Engineer: The target is a bifunctional adenosylcobinamide kinase/adenosylcobinamide-phosphate guanylyltransferase from Bacillaceae.

Target sequence: MHFITGGAFNGKSKWAKKHYQLTKRKDVYWYNGYEQIFFSTIVLPDHGVVIVNGVEYVIRSCIQSTTRQQLQEELKRWKAWEELEKSRKFIIIGSDVGKGVVPIEAENRKWRDYVGWFYQDLVNVCDRVDVIWYGLSQTIKS

Starting minibinder: GESPEEIIEKAVKYAGKILEEDGIKVDKKELYSLAEQAVREYPDADAEDVVHFIVEEVYKRLN

Analyst: All structures and binding changes here are computed, and none has been confirmed by measurement.

Engineer: Say we put Ala47Arg into the binder. Gain, loss, or no real change in binding?

Analyst: A predicted loss. Ala47, in the binder's third helix, rests against the target's Tyr34. With arginine, the complex cannot be modelled reliably. A long, charged side chain may simply not fit where a methyl group does.

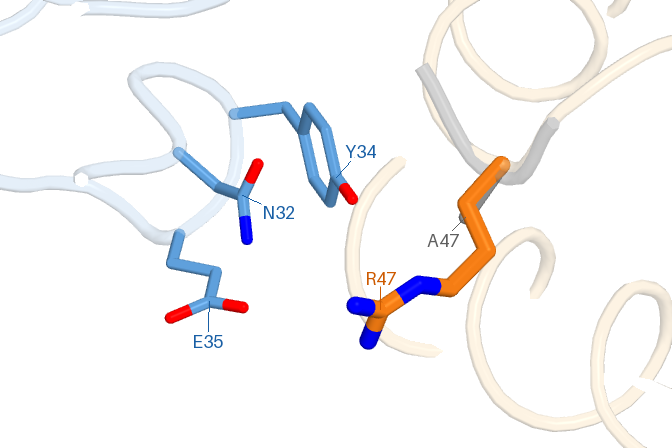
Ala47Arg near the target's Asn32, Tyr34 and Glu35, with the old side chain gray, the new one orange and target residues blue. Each close-up shows one of several predicted models, with close polar atoms joined by dashes; the discussion ignores those that don't recur across predictions.

Engineer: Might the Asp49Leu mutant be expected to bind more poorly?

Analyst: Yes, much poorer binding is expected. Asp49, also in helix 3, lies against the target's Phe9 and hydrogen-bonds to its backbone. Leucine's side chain cannot make that bond, which may be why no dependable binding arrangement emerges.

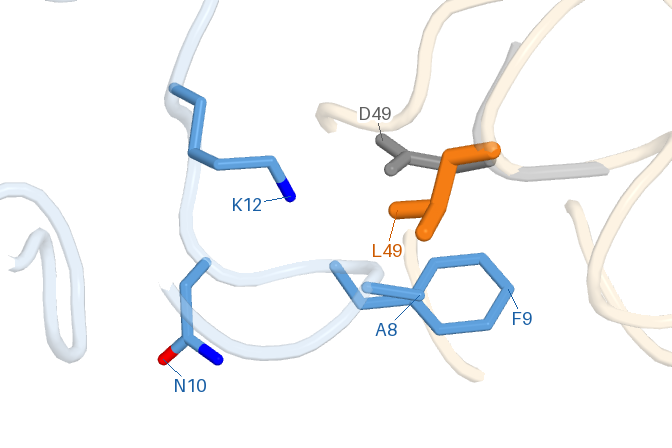
Asp49Leu, overlaid on the earlier design's pose, with the target's Ala8, Phe9 and Lys12.

Engineer: Is Asp22Glu likely to gain or lose affinity?

Analyst: It is predicted to lose affinity. Asp22, in helix 1, forms a salt bridge with the target's Arg60 while sitting near the target's negative Glu107. Glutamate keeps the charge but reaches farther, perhaps placing it less well. The mutant's position on the target is too uncertain to tell.

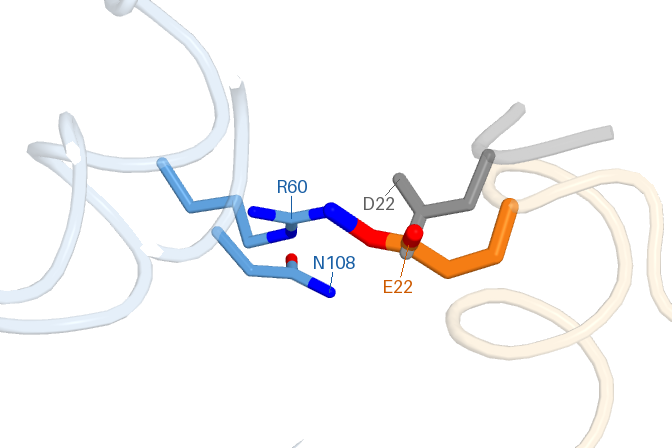
Asp22Glu beside the target's Arg60 and Asn108.

Engineer: Should I prioritize His52Phe when choosing binders to make?

Analyst: No particular reason; predicted binding is about the same. His52, in helix 3, hydrogen-bonds to the target's Tyr57. Phenylalanine instead packs against the target's Ala8, Tyr57, Ser95 and Val97, and the binder's Glu56 gains a salt bridge to the target's Arg112. The new contacts may just offset the lost bond.

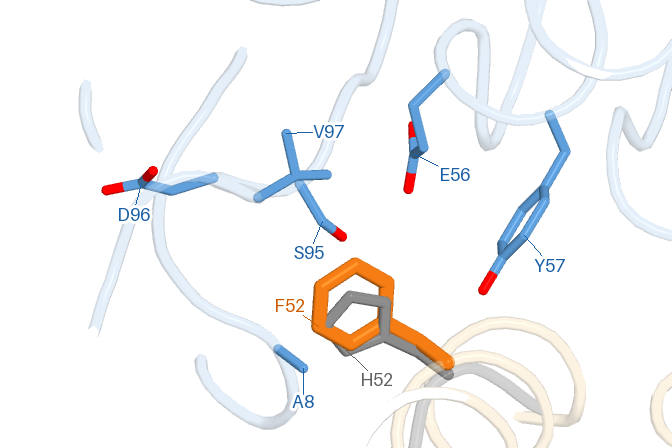
His52Phe among the target's Ala8, Tyr57, Ser95 and Val97.

Engineer: Suppose we make Lys10Arg. Gain, loss, or neither?

Analyst: Neither, by prediction. Lys10, in helix 1, only grazes the target's Tyr34. Arginine hydrogen-bonds to it and forms a salt bridge with the target's Glu35. Such pairings compete with water, which may explain why they add so little. The starting design remains the parent.

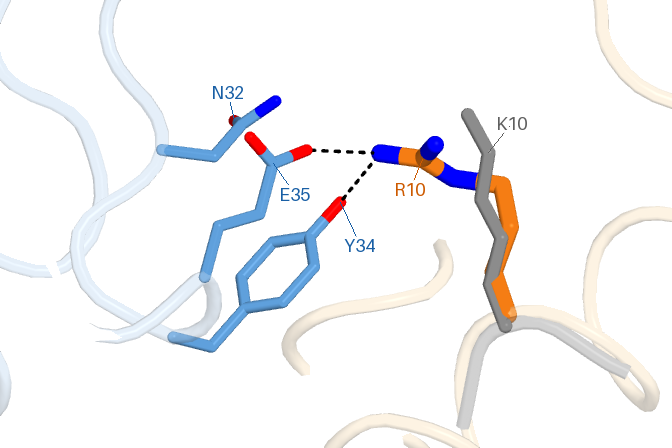
Lys10Arg near the target's Tyr34 and Glu35.

Engineer: Would you expect Ile18Phe to bind more poorly?

Analyst: No; it is predicted to bind better. Ile18, in helix 1, packs against the target's Gln36, Tyr57 and Arg60. Phenylalanine keeps all three and also reaches the target's Tyr34, so the broader ring probably fills this partly aromatic surface more fully. The binder's Lys17, Glu48 and Asp49 gain packing too. This mutant becomes the parent.

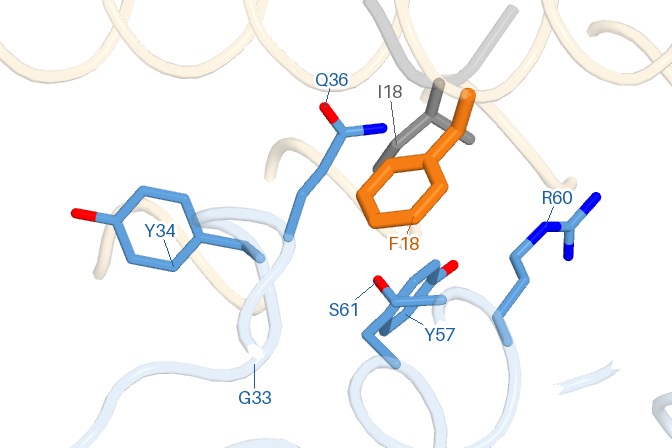
Ile18Phe with the target's Tyr34, Gln36, Tyr57 and Arg60.

Engineer: On that parent, assess whether Asp49Glu gains or loses affinity.

Analyst: A large loss is predicted. Asp49 now touches the target's Ala8 as well as Phe9, and keeps its backbone hydrogen bond. Glutamate leaves the complex without a trustworthy model. Charge alone is apparently not enough, and the extra methylene may push the carboxylate out of position.

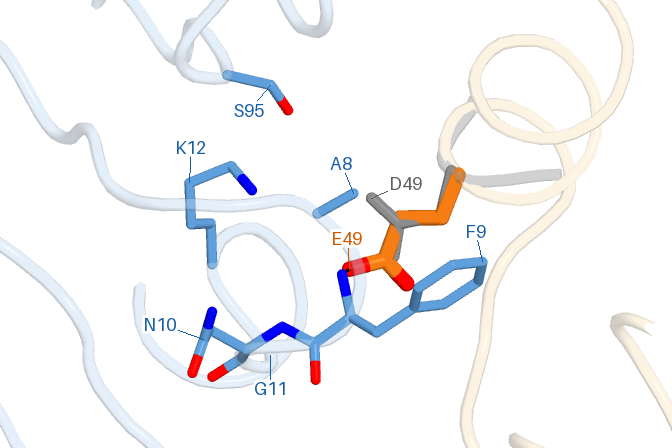
Asp49Glu beside the target's Ala8, Phe9 and Lys12.

Engineer: Does Val55Met deserve priority?

Analyst: Not especially; computed binding hardly moves. Val55, in helix 3, only brushes the target's Tyr57 and Arg60, and the longer methionine does no more. Elsewhere, the binder's His52 gains a hydrogen bond to the target's Glu56, while its Asp44 loses a salt bridge to the target's Lys14. These and other shifts seem to cancel.

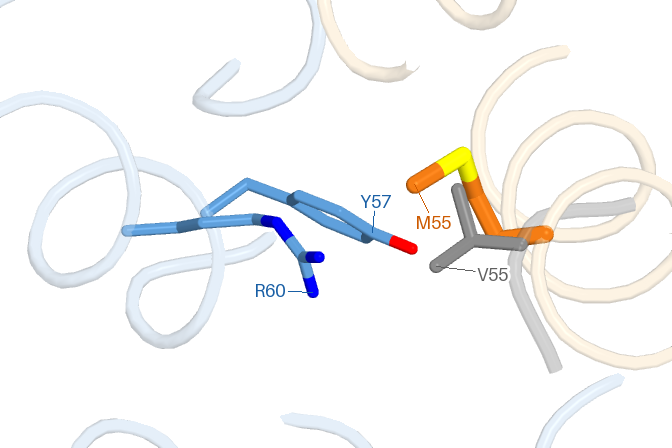
Val55Met near the target's Tyr57 and Arg60.

Engineer: Say we introduce Leu62Phe. Gain, loss, or no real change?

Analyst: A loss, as modelled. Leu62, at the end of helix 3, makes glancing contact with the target's Glu105, and phenylalanine finds no lasting partner. The binder's Tyr59 gains a hydrogen bond to the target's Arg60, while its Asp49 slips off the target's Ala8. These small shifts don't clearly explain the result.

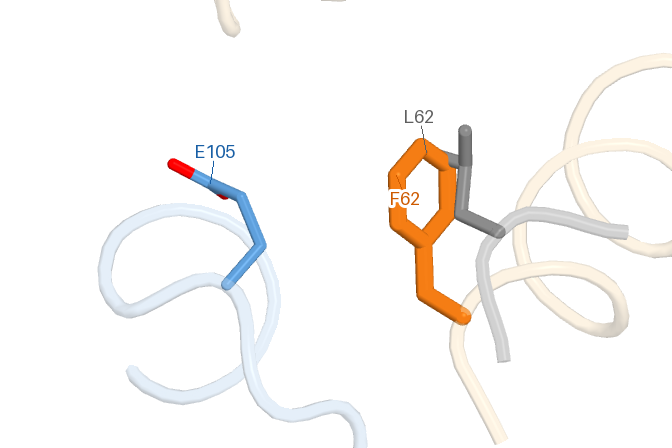
Leu62Phe near the target's Glu105.

Engineer: Might Asp49Ala bind the target more poorly?

Analyst: Yes, far weaker binding is predicted. Alanine removes the carboxylate that bonds to the backbone of the target's Phe9, and the binder's placement becomes uncertain. Since hydrophobic, longer and smaller replacements all fare badly, the site seems to need both aspartate's polar tip and its length.

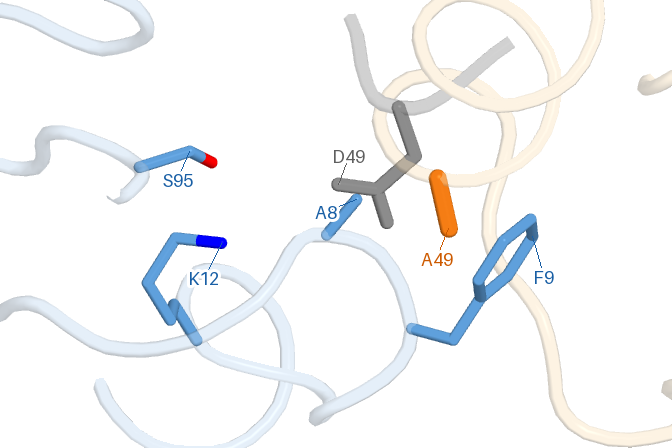
Asp49Ala with the target's Ala8, Phe9, Lys12 and Ser95.

Engineer: With Phe18 in the parent, is Asp22Glu likely to gain or lose affinity?

Analyst: It is expected to lose a great deal. The salt bridge to the target's Arg60 survives, but the acid now lies near the target's Glu105 rather than Glu107. The binder's Phe18 loses the target's Tyr34, and its Asp49 loses the target's Ala8. Accommodating the longer side chain may unsettle the wider interface.

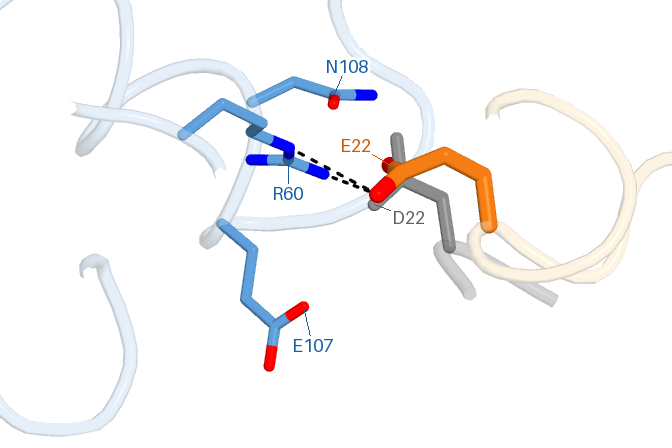
Asp22Glu with the target's Arg60, Glu107 and Asn108.

Engineer: Should I prioritize Glu48Gln?

Analyst: Yes; predicted binding rises sharply. Glu48, in helix 3, packs against the target's Tyr34, Asn53 and Gly54 and hydrogen-bonds to the Tyr34 backbone, but lies close to the target's Glu56. Glutamine keeps those contacts, removes the like-charge pairing and adds a bond to the backbone of the target's Gly33. The binder's Asp46 also gains a bond to the target's Asn53.

An amide has nearly the same shape as the acid, yet is neutral and can donate hydrogen bonds, and both properties probably help. The parent now carries Ile18Phe+Glu48Gln.

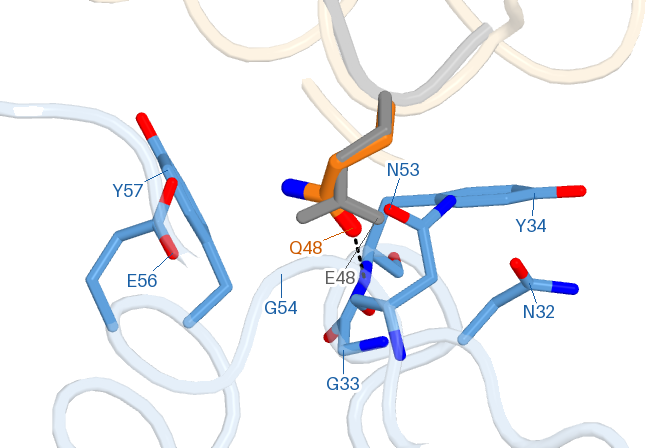
Glu48Gln among the target's Gly33, Tyr34, Asn53, Gly54 and Glu56.

Engineer: Suppose we add Glu2Asp. Gain, loss, or neither?

Analyst: No real change is predicted. Glu2, in the binder's N-terminal loop, scarcely reaches the target's Tyr34, and the shorter aspartate holds no regular contact. There was probably little to lose.

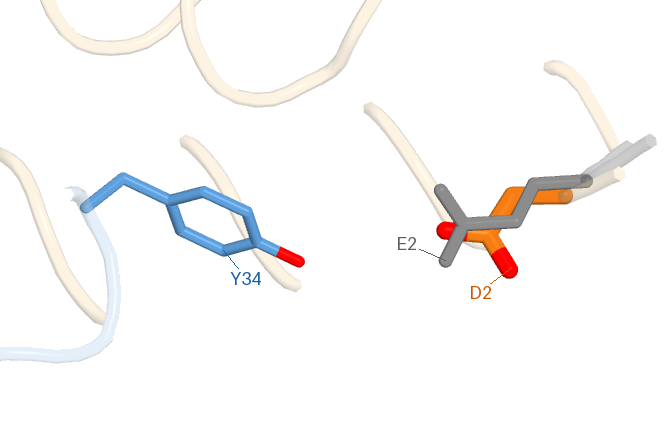
Glu2Asp near the target's Tyr34.

Engineer: Would Tyr59Phe be expected to bind more poorly?

Analyst: Yes, poorer binding is expected. Tyr59, in helix 3, lies against the target's Glu105 and Asn108, and phenylalanine keeps only Asn108. The hydroxyl plausibly suits this polar patch. In helix 1, the binder's Phe18 also loses the target's Tyr34 and Gln36, and its Glu21 gives up a hydrogen bond to Gln36, which bonds to the binder's Tyr14 backbone instead.

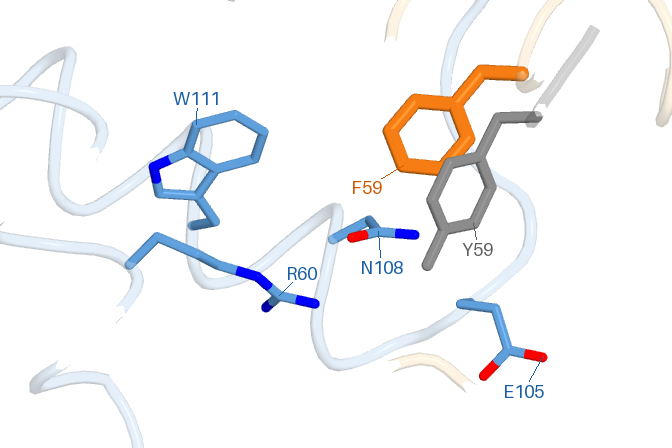
Tyr59Phe with the target's Arg60, Glu105, Asn108 and Trp111.

Engineer: Assess whether Val55Ile is likely to gain or lose affinity.

Analyst: Likely neither; predicted affinity holds. Isoleucine's extra carbon turns valine's marginal contact into packing against the target's Tyr57. Helix 1 contacts shift just as they do with Tyr59Phe, so the new packing may compensate, or that shift may matter little in either mutant.

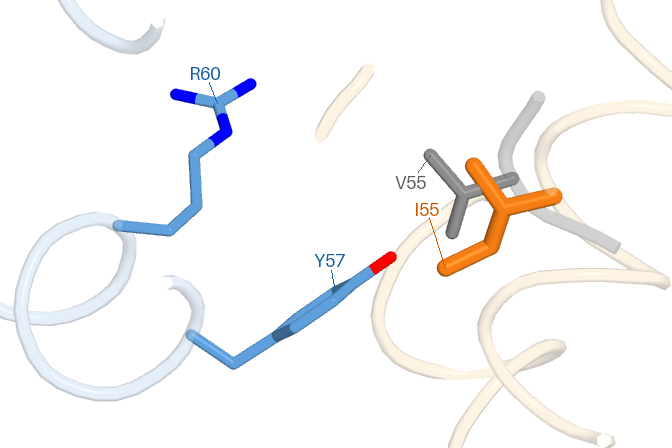
Val55Ile beside the target's Tyr57 and Arg60.

Engineer: Is Tyr42Trp one to prioritize?

Analyst: No particular reason; modelled binding is similar. Tyr42, in the loop before helix 3, packs against the target's Phe9. Tryptophan does likewise without finding new partners, so either ring seems adequate.

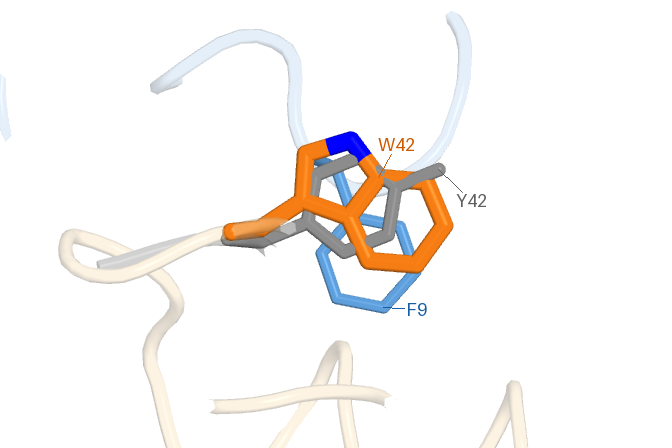
Tyr42Trp against the target's Phe9.

Engineer: Which design comes out best overall?

Analyst: Ile18Phe+Glu48Gln, which has a confidently modelled interface and is predicted to bind far better than the starting design.

Final sequence: GESPEEIIEKAVKYAGKFLEEDGIKVDKKELYSLAEQAVREYPDADAQDVVHFIVEEVYKRLN

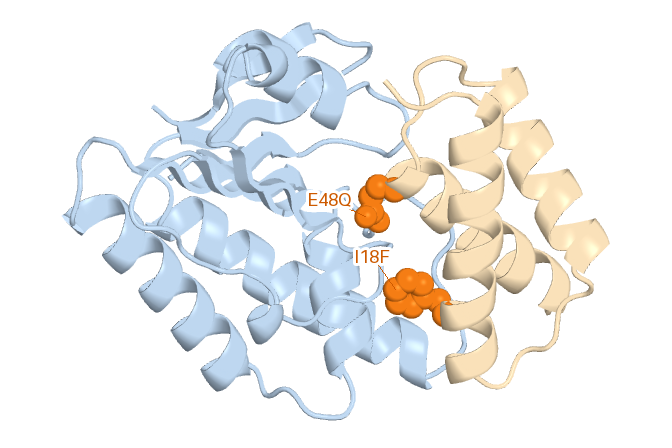
The whole final complex, with the target pale blue, the binder pale orange and the changed side chains, Phe18 and Gln48, as orange spheres.

Engineer: So what does this target want from a binder?

Analyst: The predictions favor close packing around two of the target's aromatic residues. Its Tyr34 is met by the binder's Tyr14, Phe18, Ala47, Gln48 and Val51, and its Phe9 by the binder's Tyr42, Ala45, Asp49 and Phe53. Position 18 prefers an aromatic ring to isoleucine, and position 48 prefers a neutral amide beside the target's Glu56.

They also favor keeping the binder's short acids: Asp49, which bonds to the target's Phe9 backbone and in the final model pairs with its Lys12, and Asp22, opposite the target's Arg60. Tyrosine, with its hydroxyl, is preferred at 59. Binder positions 2, 10, 42, 52 and 55 tolerate the changes tried, though extra contacts there bring no predicted gain. The models argue against lengthening either aspartate, removing the carboxylate at 49, and placing arginine at 47 or phenylalanine at 62.